# Reshaping a nanobody against NADPH-dependent 7-cyano-7-deazaguanine reductase

The surface this nanobody covers is part oily and part charged. On one side, a loop presents a proline and a tryptophan. Nearby lie several isoleucines and a stretch of backbone available for hydrogen bonds, bordered by a lysine-rich N-terminal segment and a helix carrying histidine, arginine and other charged residues. The patch belongs to a bacterial enzyme, NADPH-dependent 7-cyano-7-deazaguanine reductase.

Target sequence: MKGKINKSVLKTIPYEMDEKVEVSYITDEFTCLCPWTGLPDFGRLTITYIPSDKLIELKSLKFYLLSFRNAGIINEHAAARILKDLSSLINPERMEVKIEFKPRGGIMTVVSAKFPEEKK

Starting nanobody: QVQLQESGGGLVQAGGSLRLSCAASGNLTNVFGMGWYRQAPGKERELVAGITSRGSTEYADSVKGRFTISRDNAKNTVYLQMNSLKPEDTAVYYCAVIKLDPEEGTITDDYWGQGTQVTVSS

Here is the predicted structure of the unmutated complex.
Amino acid sequence: MKGKINKSVLKTIPYEMDEKVEVSYITDEFTCLCPWTGLPDFGRLTITYIPSDKLIELKSLKFYLLSFRNAGIINEHAAARILKDLSSLINPERMEVKIEFKPRGGIMTVVSAKFPEEKK
Amino acid sequence: QVQLQESGGGLVQAGGSLRLSCAASGNLTNVFGMGWYRQAPGKERELVAGITSRGSTEYADSVKGRFTISRDNAKNTVYLQMNSLKPEDTAVYYCAVIKLDPEEGTITDDYWGQGTQVTVSS
């Protein structure tokens, strides 16, 4: 499980409208590998963001997400890594990455990461 | 670059206990965690228990409540306390160190001991 996450495939499209929009990408096909077992973890991934001047190009996002399939990474790190890679790519006004992993031993893990990080 | 030495295996009757030890040495930078795996004849190697550098633990369902992993950070040693042993626990037990790429956040390397035999007789 030594595959590398390939952020270099990511591309952007200009967003040139003044209107504020919220964009969501939802997939049931997210997979990464458990660092302990090498077995796949499956999840529903939701990426929600408000663009500034750039949109995430969808085809490149699909290839980026596919690069996780052979990467050993814990569930919490996967969400954080996706947030870091995408928010640094497009510098959005806001972004949230949420992954709902299928249950293991009757426990479902839901991880949410947000940009910018809220302070209490 | 990492050396691992297991000890504590042996023959025990069902219902008995054993404690495995694994001492790690060498380059211990960027360790995600250490764990115990086992392989019975004709079966795939499987996780038994793992402990991360921050102390979080993971257990196979088949050993929950019976086995306990712990770590002595001063000695770079992990232990597996195995109670209520069953014949199904018979296997070679391997210690592993798993490393992580600090920039990628993903697993880069794993290092394995030579294994110690645990045999549980009925």

Residues are numbered sequentially along each chain, without an antibody numbering scheme. All structures here, and the effect of every mutation, come from computational prediction rather than measurement.

In the starting model, the binder surrounds target W36 with F32 from CDR1, Y37 and L47 from the framework, E58 from CDR2 and I98 from CDR3. Further along CDR3, binder T106 rests against target I5 and I73, and binder I107 pairs its backbone with that of target G72. Salt bridges join binder E58, E104 and D109 to target R104, R81 and K2, respectively. Each mutant is built on, and compared with, the best design so far, called the template.

Mutant 1. I51W + T108Y gives a far poorer predicted binder. In the template, I51 in CDR2 only grazes target W36, and T108 in CDR3 only grazes target K2. The mutant cannot be placed reliably on the target, so there are no new contacts to inspect. One of the large rings may crowd the interface or disturb the nanobody's own structure.

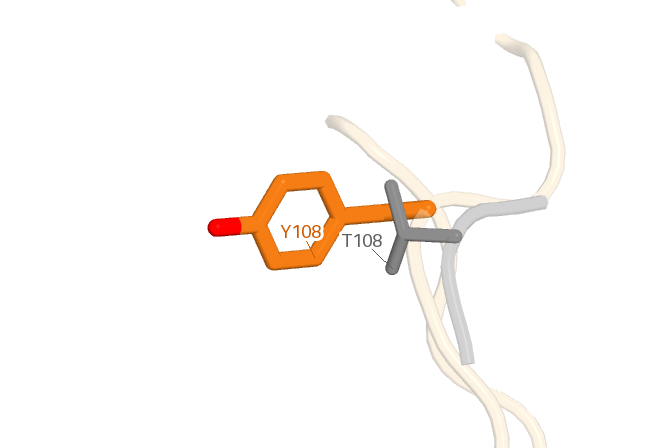
Binder mutation T108Y, with the old side chain in gray and the new one in orange; target residues are blue in close-ups, but none is near enough to appear here. The close-ups each come from a single predicted structure, whose polar contacts are dashed; a bond that most other predictions lack is treated as absent in the text.

Mutant 2. With E104W + T106M, both in CDR3, the modelled interface deteriorates sharply. Binder E104 originally holds target R81 through a salt bridge and a backbone hydrogen bond, while binder T106 lies against target I5 and I73. No dependable binding arrangement emerges for the mutant. Two larger, nonpolar side chains may fit this loop badly, though their effects cannot be separated.

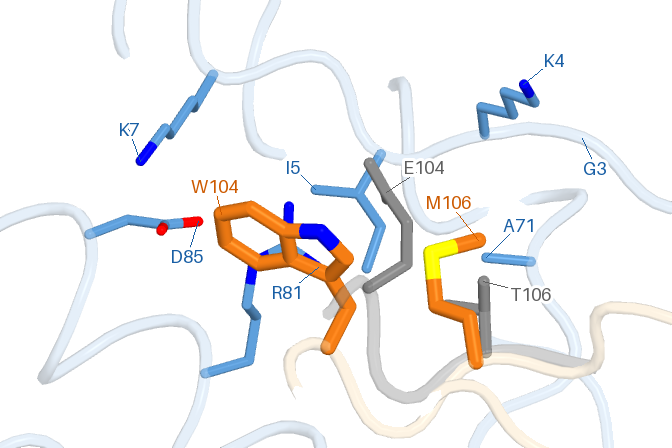
Binder mutations E104W + T106M, with target residues including K4, I5, K7, R81 and D85.

Mutant 3. E104N is predicted to be neutral, and the starting design remains the template. Asparagine gives up the salt bridge to target R81 but retains the backbone hydrogen bond to it. That charge pair therefore seems to contribute little, as is common when water competes for the charges, and its loss alone is unlikely to explain mutant 2.

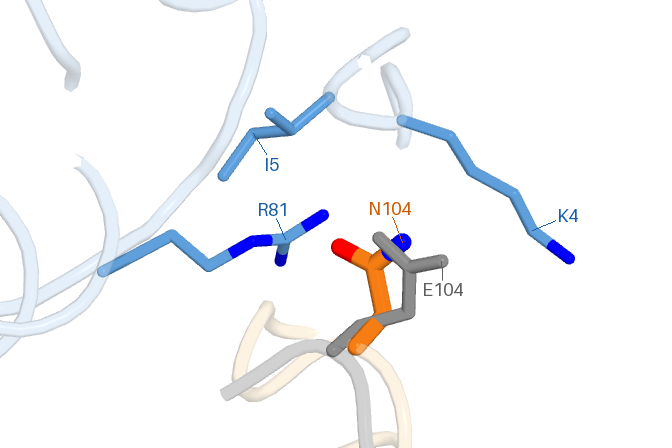
Binder mutation E104N beside target K4, I5 and R81.

Mutant 4. I98L + G105L, both in CDR3, makes the modelled interaction stronger and becomes the template. Binder L98 keeps the contact with target W36 and also reaches P35. At binder position 105, glycine only skims the surface, whereas leucine lies against target H77 and R81 and adds a backbone hydrogen bond to H77. Binder L100 now meets H77 too, while binder F32, T106 and I107 lose their packing with target P35, I73 and G72, respectively. A closer hold on the helix plausibly outweighs those losses, but neither mutation can take sole credit.

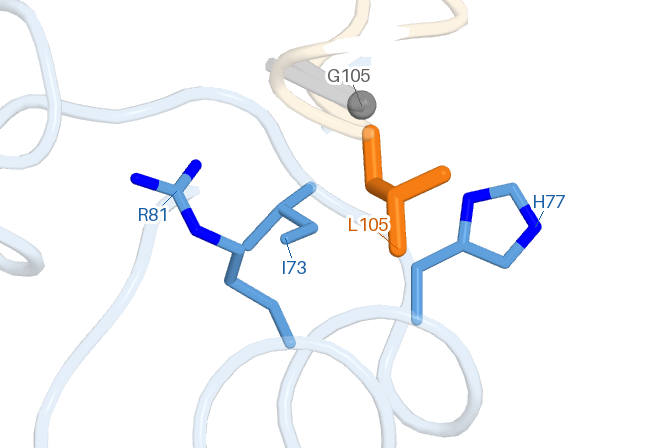
Binder mutation G105L with target I73, H77 and R81.

Mutant 5. After L98V, predicted affinity is much lower. Leucine covers target P35 and W36, but valine, one carbon shorter, hardly reaches W36. The packing contacts lost in mutant 4 return, and the backbone hydrogen bond from binder L105 to target H77 disappears. This single mutation suggests that reach at position 98 matters both for local packing and for how the rest of CDR3 sits.

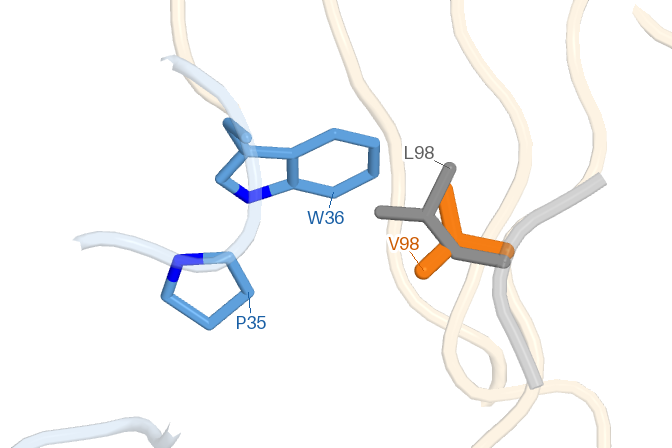
Binder mutation L98V next to target P35 and W36.

Mutant 6. F32W + E104R is predicted to be strongly deleterious. In CDR1, tryptophan preserves phenylalanine's contacts with target W36 and I74 and adds P35. The new arginine in CDR3 keeps the backbone hydrogen bond to target R81 but cannot form the salt bridge. Because losing that bridge is tolerated in mutant 3, repulsion between the arginines is a likelier cause, although the bulkier ring at position 32 could also be responsible.

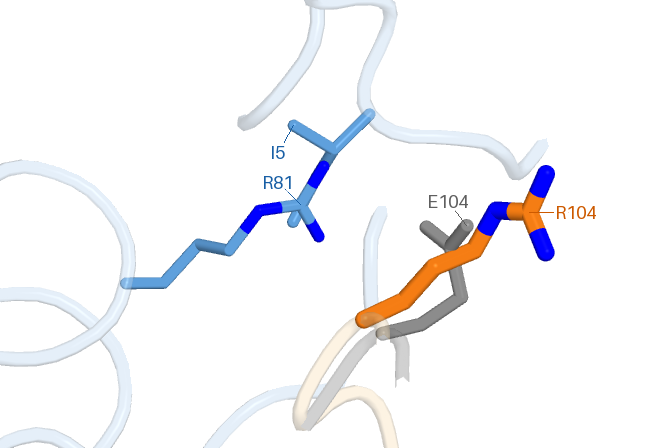
Binder mutation E104R with target I5 and R81.

Mutant 7. The modelled interaction gets far weaker with G50K + T106E. In the template, G50 in CDR2 sits at the edge of target W36, and T106 rests on target I5. The mutant has no trustworthy placement. Lysine may be too large for the space by the tryptophan, and glutamate may pay a price for shedding water beside an isoleucine.

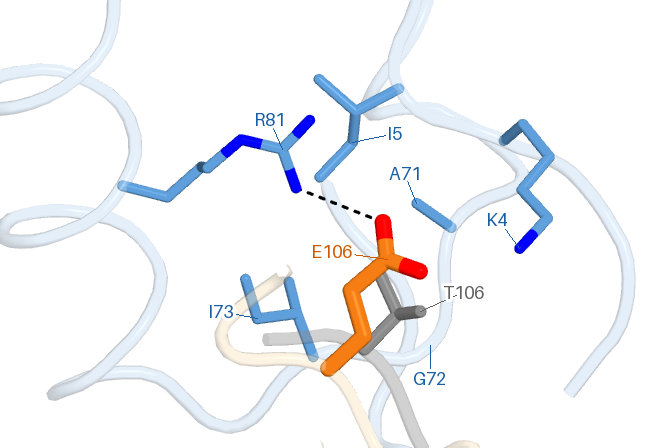
Binder mutation T106E among target K4, I5, A71, G72, I73 and R81.

Mutant 8. G50S + L100A is a poorer predicted binder. Serine makes fuller contact with target W36 than glycine does, but alanine in CDR3 loses leucine's contact with target H77. Binder L105 also gives up its hydrogen bond to H77 and its packing against target R81, and binder E58 comes away from W36. The contacts lost in mutant 4 reappear, again without benefit. A looser hold on the helix may be the cause, or serine may be displacing E58.

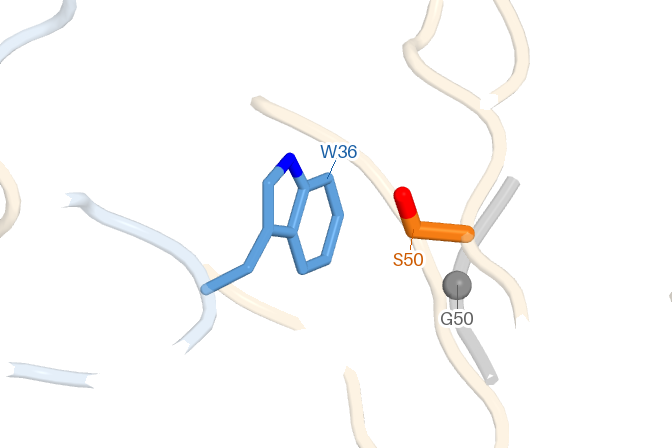
Binder mutation G50S beside target W36.

Mutant 9. With L105T + T106Y, the modelled interface improves, and both mutations are carried forward. Binder T105 no longer packs against target H77, but it keeps the backbone hydrogen bond there, stays against target R81 and adds a hydrogen bond to that arginine. Where binder T106 meets only target I5, tyrosine spreads across K4, I5 and I73 and hydrogen-bonds to the I5 backbone. Both new side chains offer packing and a hydroxyl group, which seems to suit this mixed surface. Their neighbours adjust as well: binder D101 and E103 gain salt bridges to R81, and binder F32 regains target P35. In exchange, binder L98 leaves P35, L100 leaves H77, and E104 loses its backbone hydrogen bond to R81.

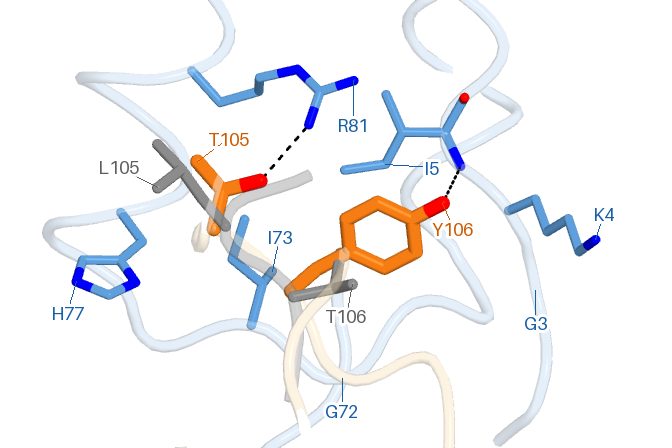
Binder mutations L105T + T106Y, with target residues including K4, I5, I73, H77 and R81.

Mutant 10. F32R + T108A lowers predicted affinity greatly. Binder F32 lies against target P35, W36 and I74, whereas binder T108 has no consistent partner on the target. The mutant complex is too uncertain to interpret. Putting a charge into that hydrophobic cluster is the more obvious suspect, but an effect of alanine on the shape of CDR3 cannot be excluded.

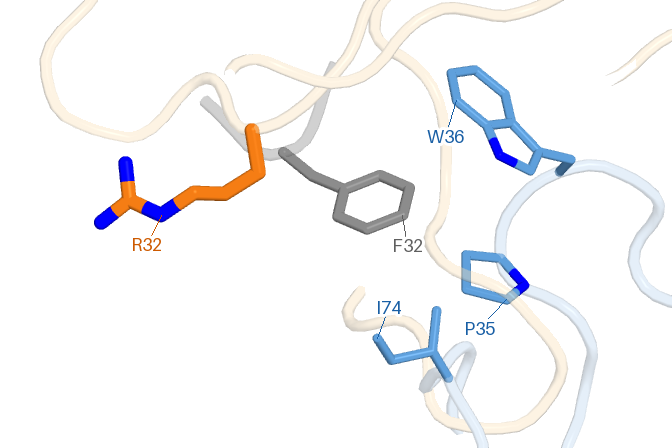
Binder mutation F32R, overlaid on the template's pose, with target P35, W36 and I74.

Mutant 11. E104N, now made on the current template, is predicted to be beneficial and is kept. Both glutamate and asparagine merely brush target H77, and the only contact gained is between binder T105 and target I73, so the contacts explain little. With binder D101 and E103 already paired with target R81, another acidic residue may be unnecessary, and removing it may let the loop settle. The same mutation is neutral in mutant 3, a reminder that an outcome depends on the surrounding sequence.

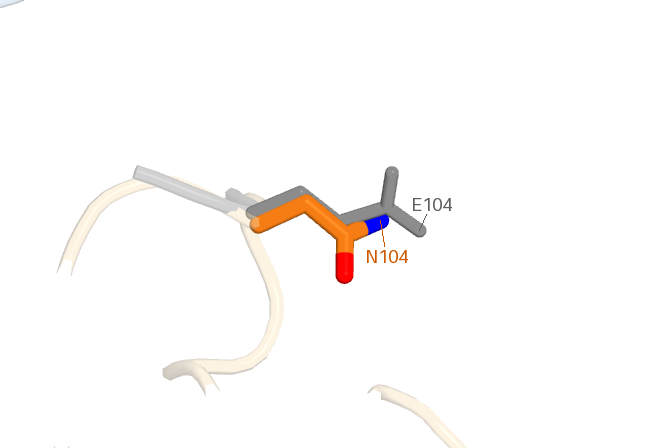
Binder mutation E104N, with no target residue near enough to be shown.

Mutant 12. M34R + Y106V makes the modelled interface deteriorate severely. At position 34 in CDR1, both methionine and arginine make only glancing contact with target W36. Binder V106 touches target I5, A71 and I73 but lacks tyrosine's contact with K4 and its hydrogen bond to the I5 backbone. Next door, binder T105 loses target I73 and its backbone hydrogen bond to target H77. These changes point toward the missing tyrosine, though the arginine may carry a cost of its own.

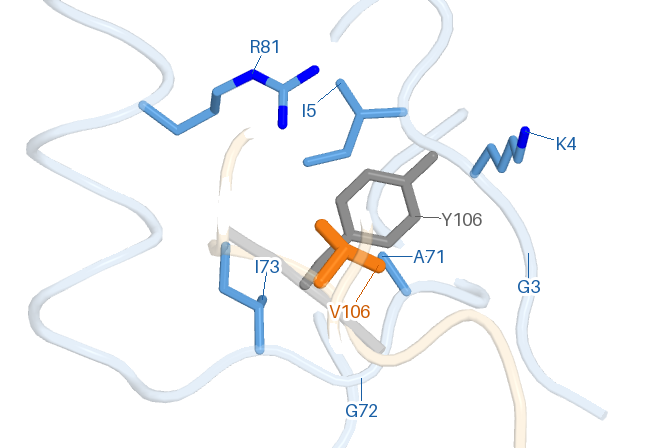
Binder mutation Y106V, with target residues including K4, I5, A71 and I73.

Mutant 13. N104L + I107S yields a much poorer predicted binder. Binder position 104 goes from a marginal contact to no stable one, and binder T105 slips off target I73. Serine at 107 retains the backbone pairing with target G72 and adds a hydrogen bond to target K2, but isoleucine's packing against P35 and G72 is gone. A hydrogen bond to a flexible lysine is probably poor compensation for that nonpolar contact, although the leucine may share the blame.

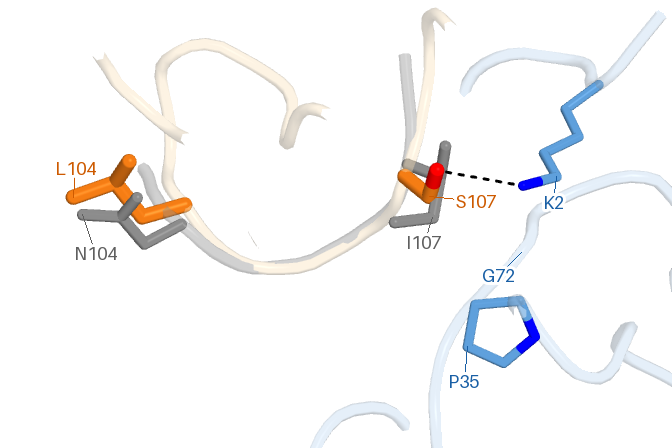
Binder mutations N104L + I107S with target K2, P35 and G72.

Mutant 14. For G50I + L98A, predicted affinity is far lower. Both binder positions border target W36, with G50 just touching it and L98 packed against it. No reliable complex is found for the mutant. The pair adds bulk where there may be little room and removes it where mutant 5 suggests it is needed.

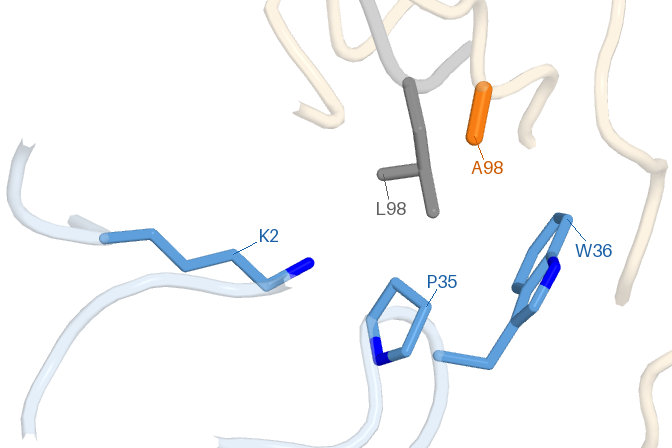
Binder mutation L98A near target K2, P35 and W36.

Mutant 15. L98M + D101Y leaves the modelled interaction much weaker. In the template, L98 sits against target W36 and D101 forms a salt bridge with target R81. The mutant's position on the target is unresolved. Tyrosine cannot supply the negative charge, and flexible methionine may fit less snugly than leucine, so either could account for the result.

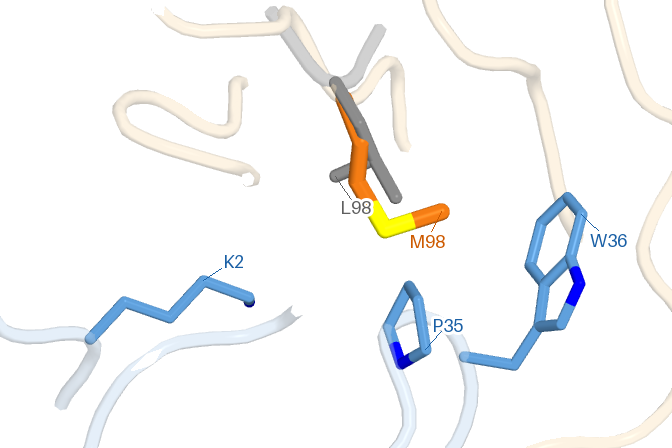
Binder mutation L98M near target K2, P35 and W36.

The best design overall is mutant 11, which carries I98L + E104N + G105T + T106Y relative to the start. It is a far better predicted binder than the starting nanobody, and its interface is modelled with confidence.

Final nanobody: QVQLQESGGGLVQAGGSLRLSCAASGNLTNVFGMGWYRQAPGKERELVAGITSRGSTEYADSVKGRFTISRDNAKNTVYLQMNSLKPEDTAVYYCAVLKLDPENTYITDDYWGQGTQVTVSS

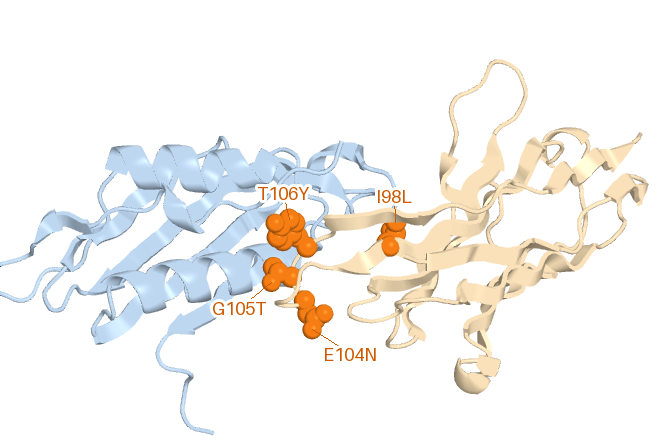
The final complex, with the target in pale blue, the binder in pale orange and the side chains that differ from the start as orange spheres.

Against this target, the predictions favor a close-fitting, largely hydrophobic cradle around target P35 and W36. Binder F32, Y37, L47, E58 and L98 enclose the tryptophan, while binder I107 covers the proline and pairs with the backbone of target G72. Leucine is clearly preferred to valine at binder position 98. Along the target's N-terminal segment and helix, the favored side chains both pack and form hydrogen bonds, as binder T105 and Y106 do. Acidic binder residues at 101 and 103 complement target R81, with E103 also reaching target K7 and K84 despite the nearby like charge of target D85. In that setting, neutral asparagine is preferred to glutamate at binder position 104.

The predictions argue most directly against shortening binder residue 98. On the less certain evidence of paired mutations, they also discourage positive charge at binder positions 32 and 104, bulky replacements for G50, and smaller side chains in place of Y106 or I107.